User: The target is the SWIM-type domain-containing protein from Porticoccaceae bacterium. Its sequence, which may be one domain of the protein, and the starting minibinder are these.
Target: MSEINKVKVFRVQGAGPTPVTVKISRIGKALRIKCDCPAGAYMDPCVHWKSLFTGEDQNYLDITDEEILEIQDWLDDSDLDEALQNLLYFEGHEKNMHENLARQKRALRGRVIDILISEPQL
Starting binder: DDEDEVRRIIRRNLRRIRRAVGDDDELVEEFMEAMMAMAQEMMDDDDDGRSGRSNVPFYIFIIIKAFRRMLRRRRAA

A model of the two together, with the target as the first chain:
Amino acid sequence: MSEINKVKVFRVQGAGPTPVTVKISRIGKALRIKCDCPAGAYMDPCVHWKSLFTGEDQNYLDITDEEILEIQDWLDDSDLDEALQNLLYFEGHEKNMHENLARQKRALRGRVIDILISEPQL
Amino acid sequence: DDEDEVRRIIRRNLRRIRRAVGDDDELVEEFMEAMMAMAQEMMDDDDDGRSGRSNVPFYIFIIIKAFRRMLRRRRAA
């Protein structure tokens, strides 16, 4: 097998007492990533490996900075590249919409409270 | 404040990556300027992101990919 069959296993110390394990493999164009955290059990992309591509710092264990750079290169031209890009774009818009709705909800709730504490006008 | 957050993330990660690839400080600062210019362009183009929240993870994702490609080209030359 050529160098296009690559695997890396590492751990990430998250909020819990036990680190989670991440396995990343590139076989040809196929990039596959699995984390054993609760989100990973549902096959949801989690921060433990998305952070490698978004620059968010994590407490990575059993992996060097050079290996992190290699994994970033594995994403390029892989079958996951465009899908992950689109997911991240949409997650940002979803977050913005949620925060805008939450802001609107707080303002409307404040207006109701203002009415309830005001003097009745007949 | 999004610009400040992007700058912090880029600077922190760029210095970490530089340590691994051995590039000099002058090259790191050149890339920092280029990456911040890219980030500013993306933030200026994103009307929805300017309404109080931005898509920082997406911006950094794009910037890291561009940076890795630039490094590969310089090393190949």
């Amino acid at each position: 097998m050529s160098e296009i069959n690559k695997v890396k296993v590492f751990r990430v110390q998250g909020a819990g007492p036990t680190p989670v394990t991440v396995k990343i493999s590139r076989i040809g164009k196929a990039l596959r990533i699995k984390c054993d955290c609760p989100a990973g059990a549902y096959m949801d992309p989690c921060v433990h490996w998305k952070s490698l591509f978004t620059g968010e710092d994590q407490n990575y264990l059993d992996i060097t900075d050079e290996e992190i750079l290699e994994i970033q290169d594995w994403l390029d031209d892989s079958d996951l590249d465009e899908a992950l890009q689109n997911l991240l774009y949409f997650e940002g818009h979803e977050k913005n919409m949620h925060e805008n709705l939450a802001r609107q909800k707080r303002a409307l709730r404040g207006r109701v409270i203002d009415i309830l504490i005001s003097e009745p006008q007949l | 404040d999004d610009e400040d957050e992007v700058r912090r993330i880029i600077r922190r990660n760029l210095r970490r990556i530089r340590r691994a690839v051995g590039d000099d400080d002058e090259l790191v600062e050149e890339f920092m300027e280029a990456m911040m210019a890219m980030a500013q362009e993306m933030m200026d183009d994103d009307d929805d992101g300017r309404s109080g929240r931005s898509n920082v993870p997406f911006y950094i994702f794009i910037i890291i990919k561009a940076f890795r490609r630039m490094l590969r080209r310089r090393r190949a030359a």
Every structure here, and every gain, loss or neutral result, is a computed estimate, not a laboratory measurement. The first round makes two edits, N13Q in the binder's helix 1 and N55Y in its helix 3. What did the old residues touch, and what happens?

Expert: N13 only grazes the target's G55, while N55 packs against G92. The pair brings a predicted gain and is carried forward. Y55 now packs on the target's Y89, G92, H93 and N96 and hydrogen-bonds to H93, while Q13 hydrogen-bonds to Q72. A likely reason is that a large aromatic side chain with a polar hydroxyl suits this mixed surface better than a short amide, though the round can't divide the credit.

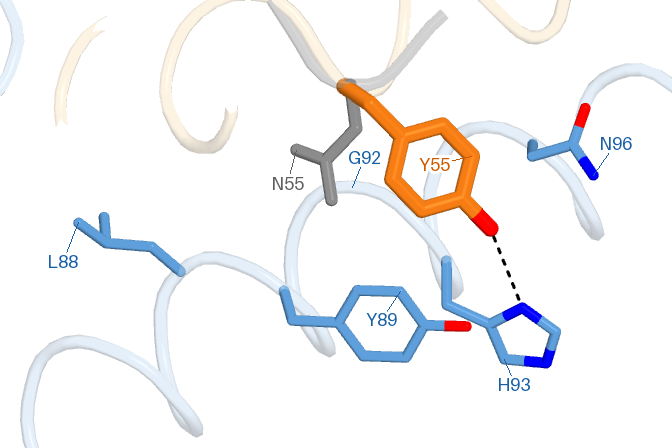
N55Y in close-up, with the old side chain gray, the new one orange and the target's L88, Y89, G92, H93 and N96 blue. Throughout, dashed lines are the polar contacts of just the one model drawn; some don't hold up in repeat predictions, and the text doesn't count them.

User: Next come four edits to that design: Q13F, Y55W, F61V and I64L. The last two sit further along helix 3.

Expert: Before the edits, Q13 and Y55 make the contacts just described, F61 fills a pocket formed by the target's F53, L75, L84, Q85 and L88, and I64 rests on Q72. The result is a large predicted loss, so the edits are dropped. The model no longer settles on a binding pose, which leaves no new contacts to read. Q13F and Y55W both remove side chains that were hydrogen-bonding, a possible cause, but nothing here isolates one edit.

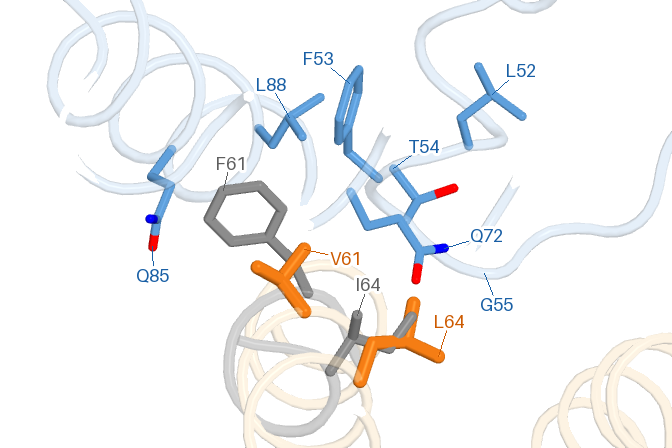
F61V and I64L beside the target's L52, F53, T54, G55, Q72, Q85 and L88.

User: Now D2A, near the start of helix 1, together with F58Y in helix 3.

Expert: D2 has no steady contact with the target. F58 packs on the target's Q85, L88 and Y89. Together the edits give a predicted gain, and both are kept. Y58 touches the same three residues, and A2 still touches nothing. Nearby, the binder's S54 trades a hydrogen bond with E99 for one to the backbone of G92. Tyrosine keeps the aromatic ring and adds a polar group, which may suit a site that is part greasy and part polar, but the contacts don't really explain the gain.

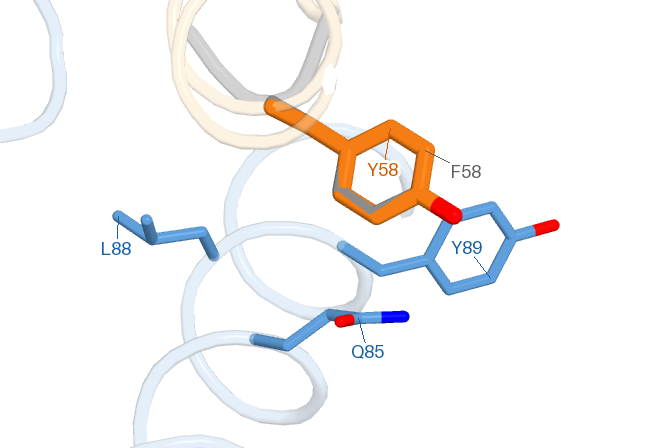
F58Y against the target's Q85, L88 and Y89.

User: What about I9F and R12Q in helix 1, with P57K and R72A in helix 3?

Expert: I9 packs on the target's G55. R12 packs on D57 and hydrogen-bonds to the backbone of G55, P57 lies on T54, and R72 forms salt bridges with D73 and D76. This round ends in a large predicted loss, and the best design so far stays as it was. The modelled pose shifts. F9 still meets G55 and K57 finds a salt bridge with E56, but Q12 has only a slight contact with D57 and A72 has none. Losing two positive charges opposite acidic residues is a plausible cause, though the four edits can't be separated.

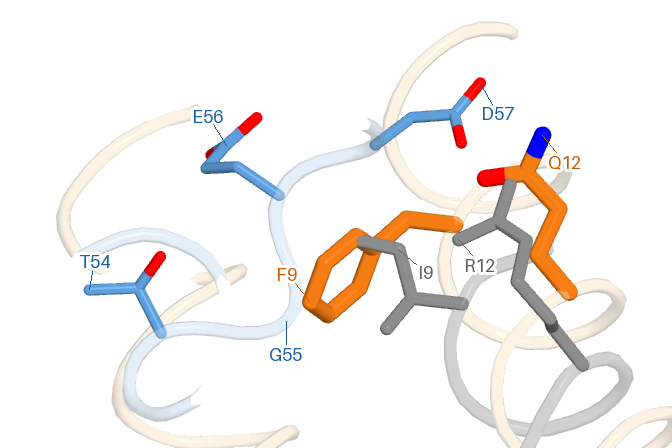
I9F and R12Q near the target's T54, G55, E56 and D57.

User: The following round changes Y58E and R72N, both in helix 3.

Expert: Y58 lies on the target's Q85, L88 and Y89, and R72 pairs with the acidic D73 and D76. The prediction is a large loss, so neither edit is kept. No trustworthy pose emerges. Glutamate would put a charge where an aromatic ring met L88 and Y89, and asparagine can't replace arginine's positive charge. Either could contribute.

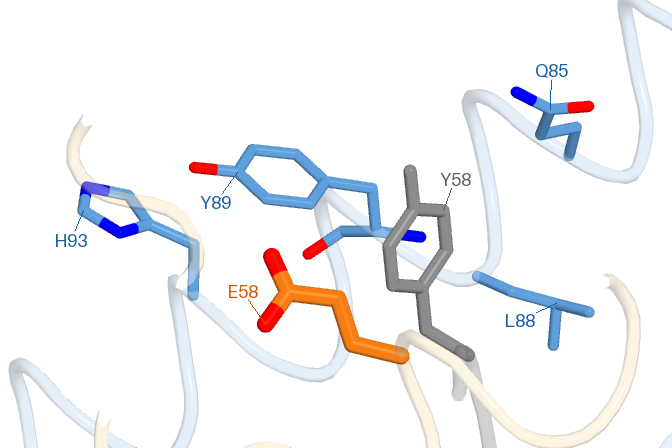
Y58E, laid onto the earlier design's pose, with the target's Q85, L88, Y89 and H93.

User: Then a single edit, S54A, at the start of helix 3.

Expert: S54 hydrogen-bonds to the backbone of the target's G92 and packs on G92, K95 and N96. Removing its hydroxyl is predicted to be neutral, and the best design so far keeps its serine. A54 still packs on K95 and N96, so the lost hydrogen bond seems to carry little weight.

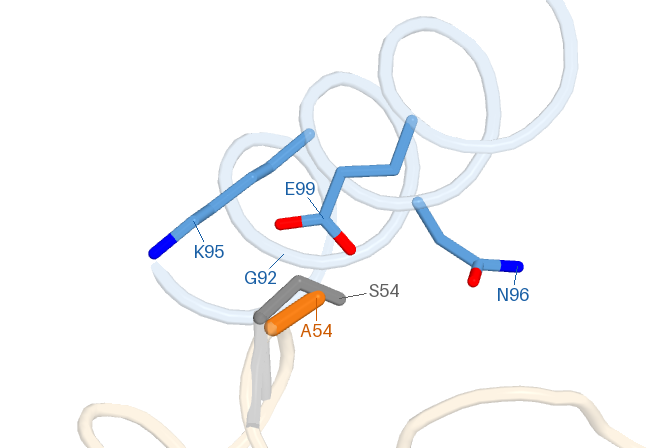
S54A with the target's G92, K95, N96 and E99.

User: Four edits again: R19V in helix 1, R50K in the loop before helix 3, and I62V and R68L within helix 3.

Expert: R19 forms a salt bridge with the target's D65. R50 sits near R103, a like charge. I62 packs on Q85, and R68 packs on L69, Q72 and D73, with a salt bridge to D73 and a hydrogen bond to the backbone of L69. The set comes out level in the predictions and isn't adopted. V19 moves to E66, K50 and V62 make only light contacts, and L68 keeps Q72. The remaining interface may compensate for the two lost salt bridges, or the edits may offset one another.

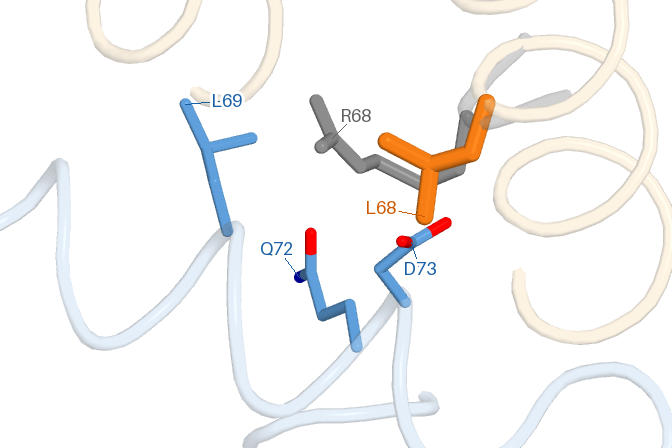
R68L beside the target's L69, Q72 and D73.

User: How does Y55F fare alongside K65D, both in helix 3?

Expert: Y55 packs on the target's Y89, G92, H93 and N96 and hydrogen-bonds to H93. K65 has a salt bridge with D81, a hydrogen bond to Q85 and packing on L75. A large loss is predicted, and both edits are discarded. The pose can't be resolved with confidence. K65D places a negative charge where a positive one faced D81, so repulsion is a reasonable suspicion. Y55F also removes a hydroxyl, and its share is unknown.

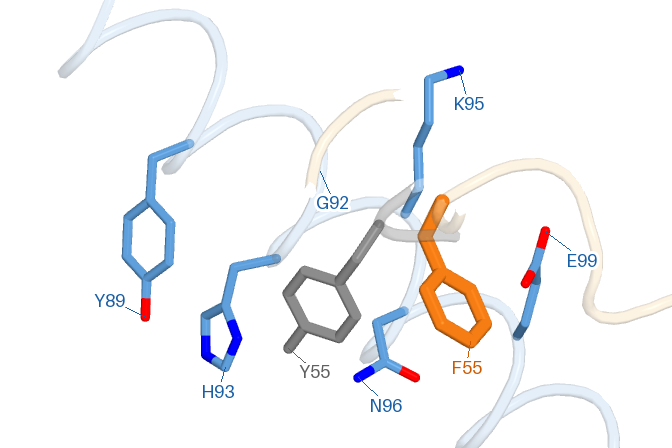
Y55F with the target's Y89, G92, H93, K95, N96 and E99.

User: Back in helix 1, Q13E is tried alone.

Expert: Q13 hydrogen-bonds to the target's Q72. The swap makes no clear predicted difference, so Q13 remains. E13 keeps that hydrogen bond, and the binder's A20 gains packing on E66. Both side chains are polar and similar in size, which probably explains the tolerance.

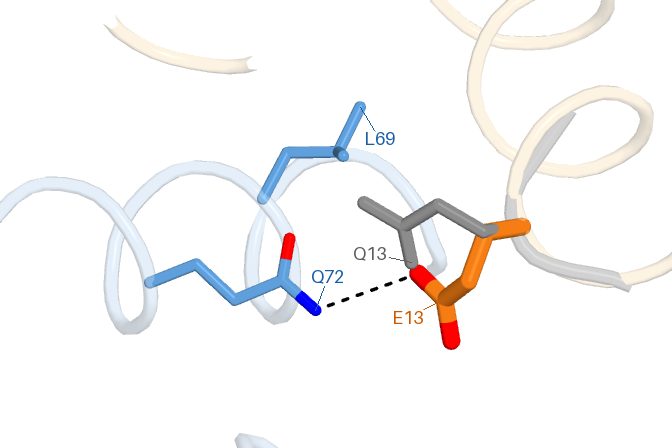
Q13E with the target's L69 and Q72.

User: And R50A, combined with S54A?

Expert: R50 lies near the target's R103, while S54 has its hydrogen bond to the backbone of G92 and its packing on G92, K95 and N96. The pair is predicted to be neutral and is left out. A50 only brushes R103, and A54 again holds on to K95 and N96. Removing the like charge near R103 brings no visible benefit.

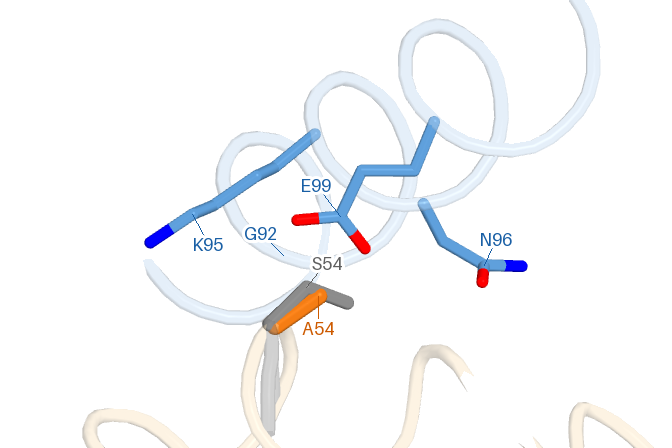
S54A, from the round that also includes R50A, near the target's G92, K95, N96 and E99.

User: The next set is R12Q in helix 1 plus Y55E, K65E and R72Y in helix 3.

Expert: The original side chains engage different patches of the target: R12 meets G55 and D57, Y55 meets Y89, G92, H93 and N96, K65 pairs with D81, and R72 pairs with D73 and D76. Replacing all four produces a large predicted loss, so none is carried forward. No dependable pose remains. The set strips three positive charges from an acidic surface and adds two negative ones, a likely source of trouble, though no single edit can be blamed.

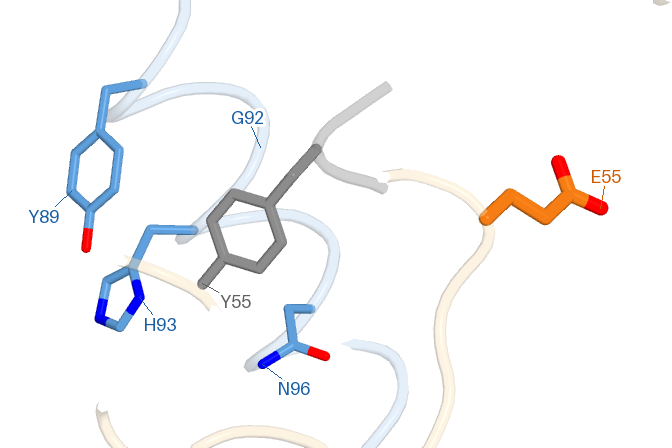
Y55E, laid onto the earlier design's pose, with the target's Y89, G92, H93 and N96.

User: Now R12K in helix 1, D48E in the loop, and I60V and F61V in helix 3.

Expert: R12 packs on the target's D57 and hydrogen-bonds to the backbone of G55. D48 has a faint contact with N96, I60 packs on T54, and F61 occupies the pocket around F53, L75, L84, Q85 and L88. Predicted binding is essentially unchanged, and the best design so far stands. K12 forms a salt bridge with D57, V60 keeps T54, and V61 retains F53 and L88 while adding T54. E48 touches nothing steadily. Conserving charge at 12 and greasy character at 60 and 61 probably helps the set hold up.

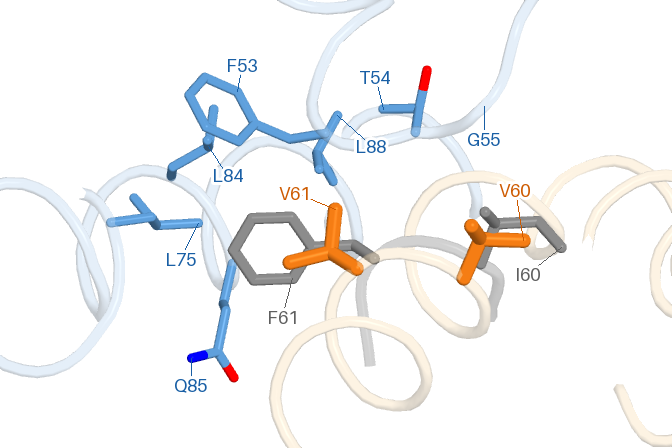
I60V and F61V beside the target's F53, T54, G55, L75, L84, Q85 and L88.

User: What follows from R15E in helix 1 with K65E in helix 3?

Expert: R15 has no steady contact with the target, whereas K65 packs on L75 and D81, pairs with D81 and hydrogen-bonds to Q85. The outcome is a large predicted loss, and both edits are rejected. Again the model gives no reliable pose. Since K65 was the one touching the target, reversing its charge opposite D81 is the likelier cause, but R15E can't be cleared.

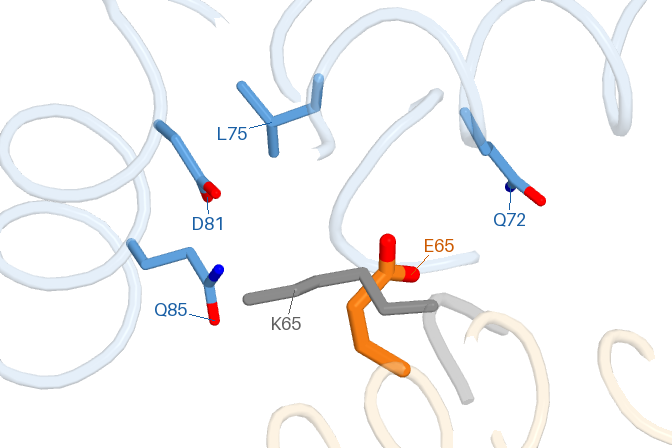
K65E near the target's Q72, L75, D81 and Q85.

User: Then I64M alone, in helix 3.

Expert: I64 packs on the target's F53 and Q72. This one yields a predicted gain, and M64 joins the best design so far. M64 keeps Q72 but gives up F53. Elsewhere A20 packs on D65 and E66, and R68 exchanges its salt bridge with D73 for a hydrogen bond to the backbone of Q72. Methionine's longer, more flexible side chain may fit better, but the contacts alone don't account for the gain.

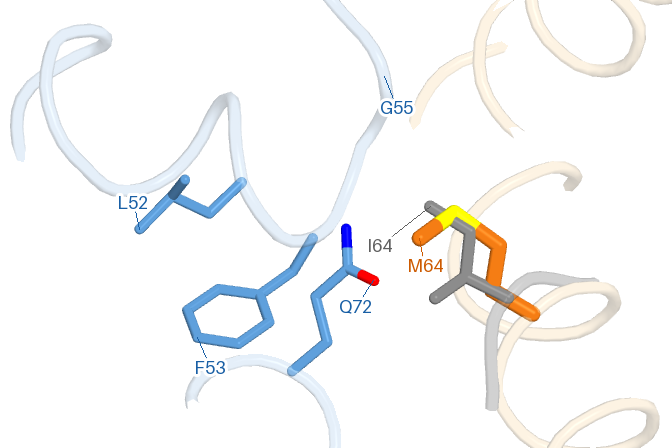
I64M with the target's L52, F53, G55 and Q72.

User: On top of that come R16E in helix 1 and P57I, F61M and K65R in helix 3.

Expert: R16 packs on the target's D65, I68 and L69 and forms a salt bridge with D65. P57 covers T54, F61 fills its greasy pocket, and K65 pairs with D81 and hydrogen-bonds to Q85. The four together bring a large predicted loss and go no further. The binding pose becomes uncertain. R16E sets like charges against each other at D65, which is a plausible cause. K65R preserves its charge, but this mixture doesn't show whether it is acceptable.

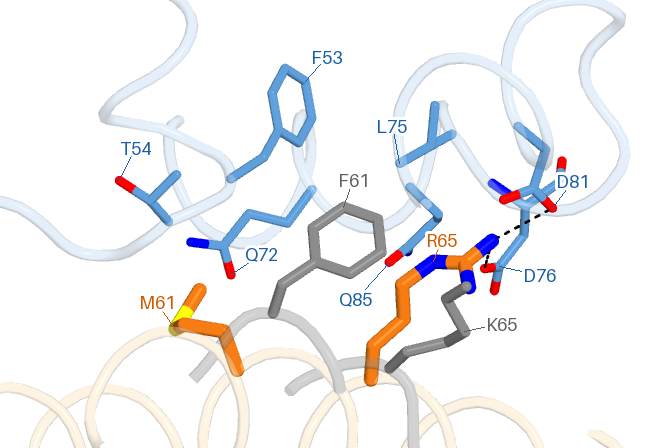
F61M and K65R with the target's F53, T54, Q72, L75, D76, D81 and Q85.

User: Next, S51W and R68N, at opposite ends of the helix 3 interface.

Expert: S51 packs on and hydrogen-bonds to the target's N96. R68 packs on Q72 and D73, hydrogen-bonds to the backbone of Q72 and has a salt bridge with D76. The prediction is a loss, clear but not among the largest, and neither edit is kept. W51 finds no steady contact, and N68 has only weak ones with Q72 and D73. The binder's R69 takes over a salt bridge with D76, while R12 loses its own with D57. Tryptophan's bulk may be awkward at 51, and asparagine lacks arginine's charge.

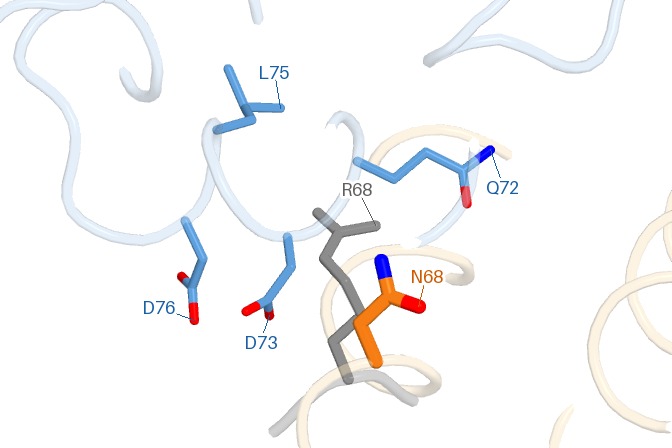
R68N near the target's Q72, D73, L75 and D76.

User: S54A returns alone, now in the design carrying M64.

Expert: Here S54 hydrogen-bonds to the backbone of the target's G92 and packs on K95 and N96. The change is again predicted to be neutral, so serine stays. A54 retains K95 and N96, although S51 loses its hydrogen bond to N96. The small side chain's packing seems to be enough in this setting too.

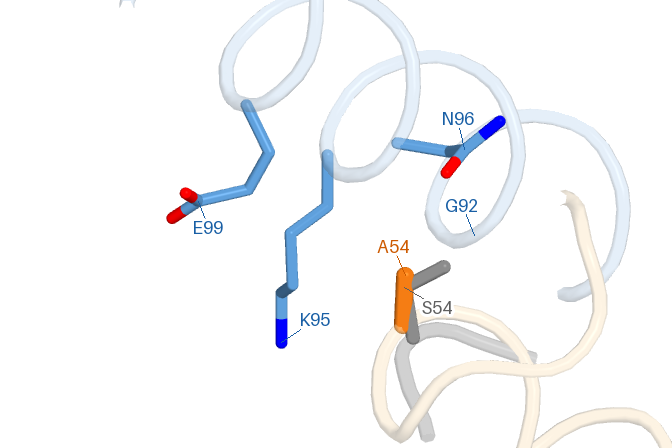
S54A in the M64 design, with the target's G92, K95, N96 and E99.

User: And D1S at the start of the chain, I17V in helix 1, and V28I and M43L in helix 2?

Expert: Only I17 has a steady target contact, packing on L69. The group gives a predicted gain and is adopted. V17 still packs on L69, the other three remain clear of the target, and S51 loses its hydrogen bond to N96. The contacts don't explain the improvement. Subtle effects on the binder's own packing are possible, and no edit can claim the credit.

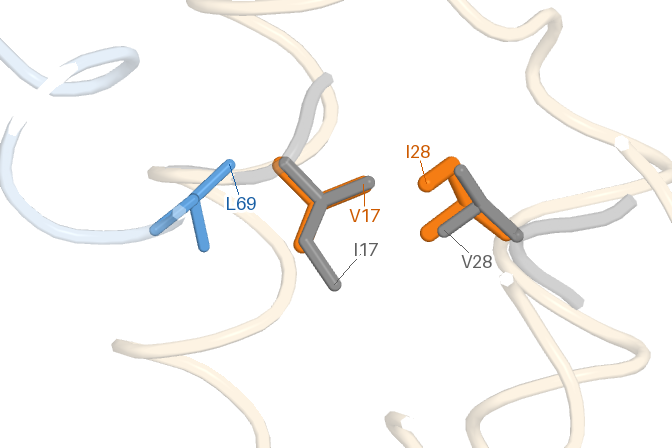
I17V and V28I, with the target's L69.

User: Which design finishes best?

Expert: The one from that last round, with a large predicted gain over the start and a confidently modelled interface.
Final binder: SAEDEVRRIIRRQLRRVRRAVGDDDELIEEFMEAMMAMAQEMLDDDDDGRSGRSYVPYYIFIIMKAFRRMLRRRRAA

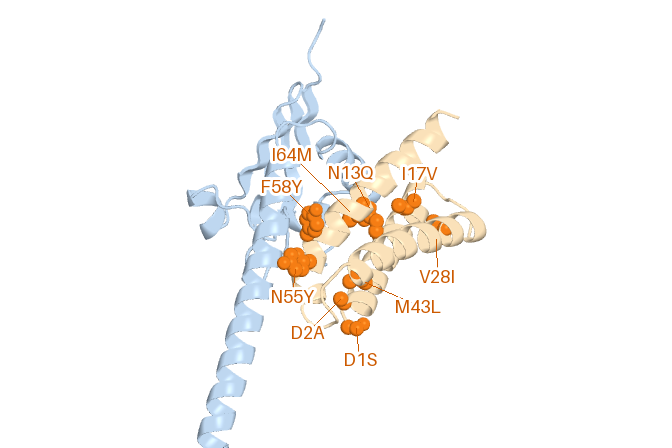
The whole final complex, with the target pale blue, the binder pale orange and the side chains that differ from the start shown as orange spheres.

User: So what does this target want from a binder?

Expert: The predictions favor a greasy and aromatic core on helix 3, framed by positive charge. At 55, tyrosine suits the patch around the target's Y89, G92, H93 and N96; phenylalanine, tryptophan and glutamate appear only in sets that fail. At 58, an aromatic residue fits over L88 and Y89, and glutamate is best avoided. Position 61 wants a greasy side chain for the pocket near F53 and L88: phenylalanine is the safe choice, and valine is tolerated in one set. Methionine is favored at 64.

Around that core, keep K65 opposite D81, since every set that makes it acidic fails badly, though never as a lone edit. Positive residues also look valuable at 16 facing D65, at 72 facing D73 and D76, and at 12 near D57, where lysine is tolerated. Position 68 is less strict: leucine passes in one set, while asparagine belongs to a losing pair.

Some positions leave room. A small residue is enough at 54, either glutamine or glutamate works at 13, and valine at 17 keeps the contact with L69. Above all, avoid placing negative charge against the target's acidic residues or giving up several anchors at once.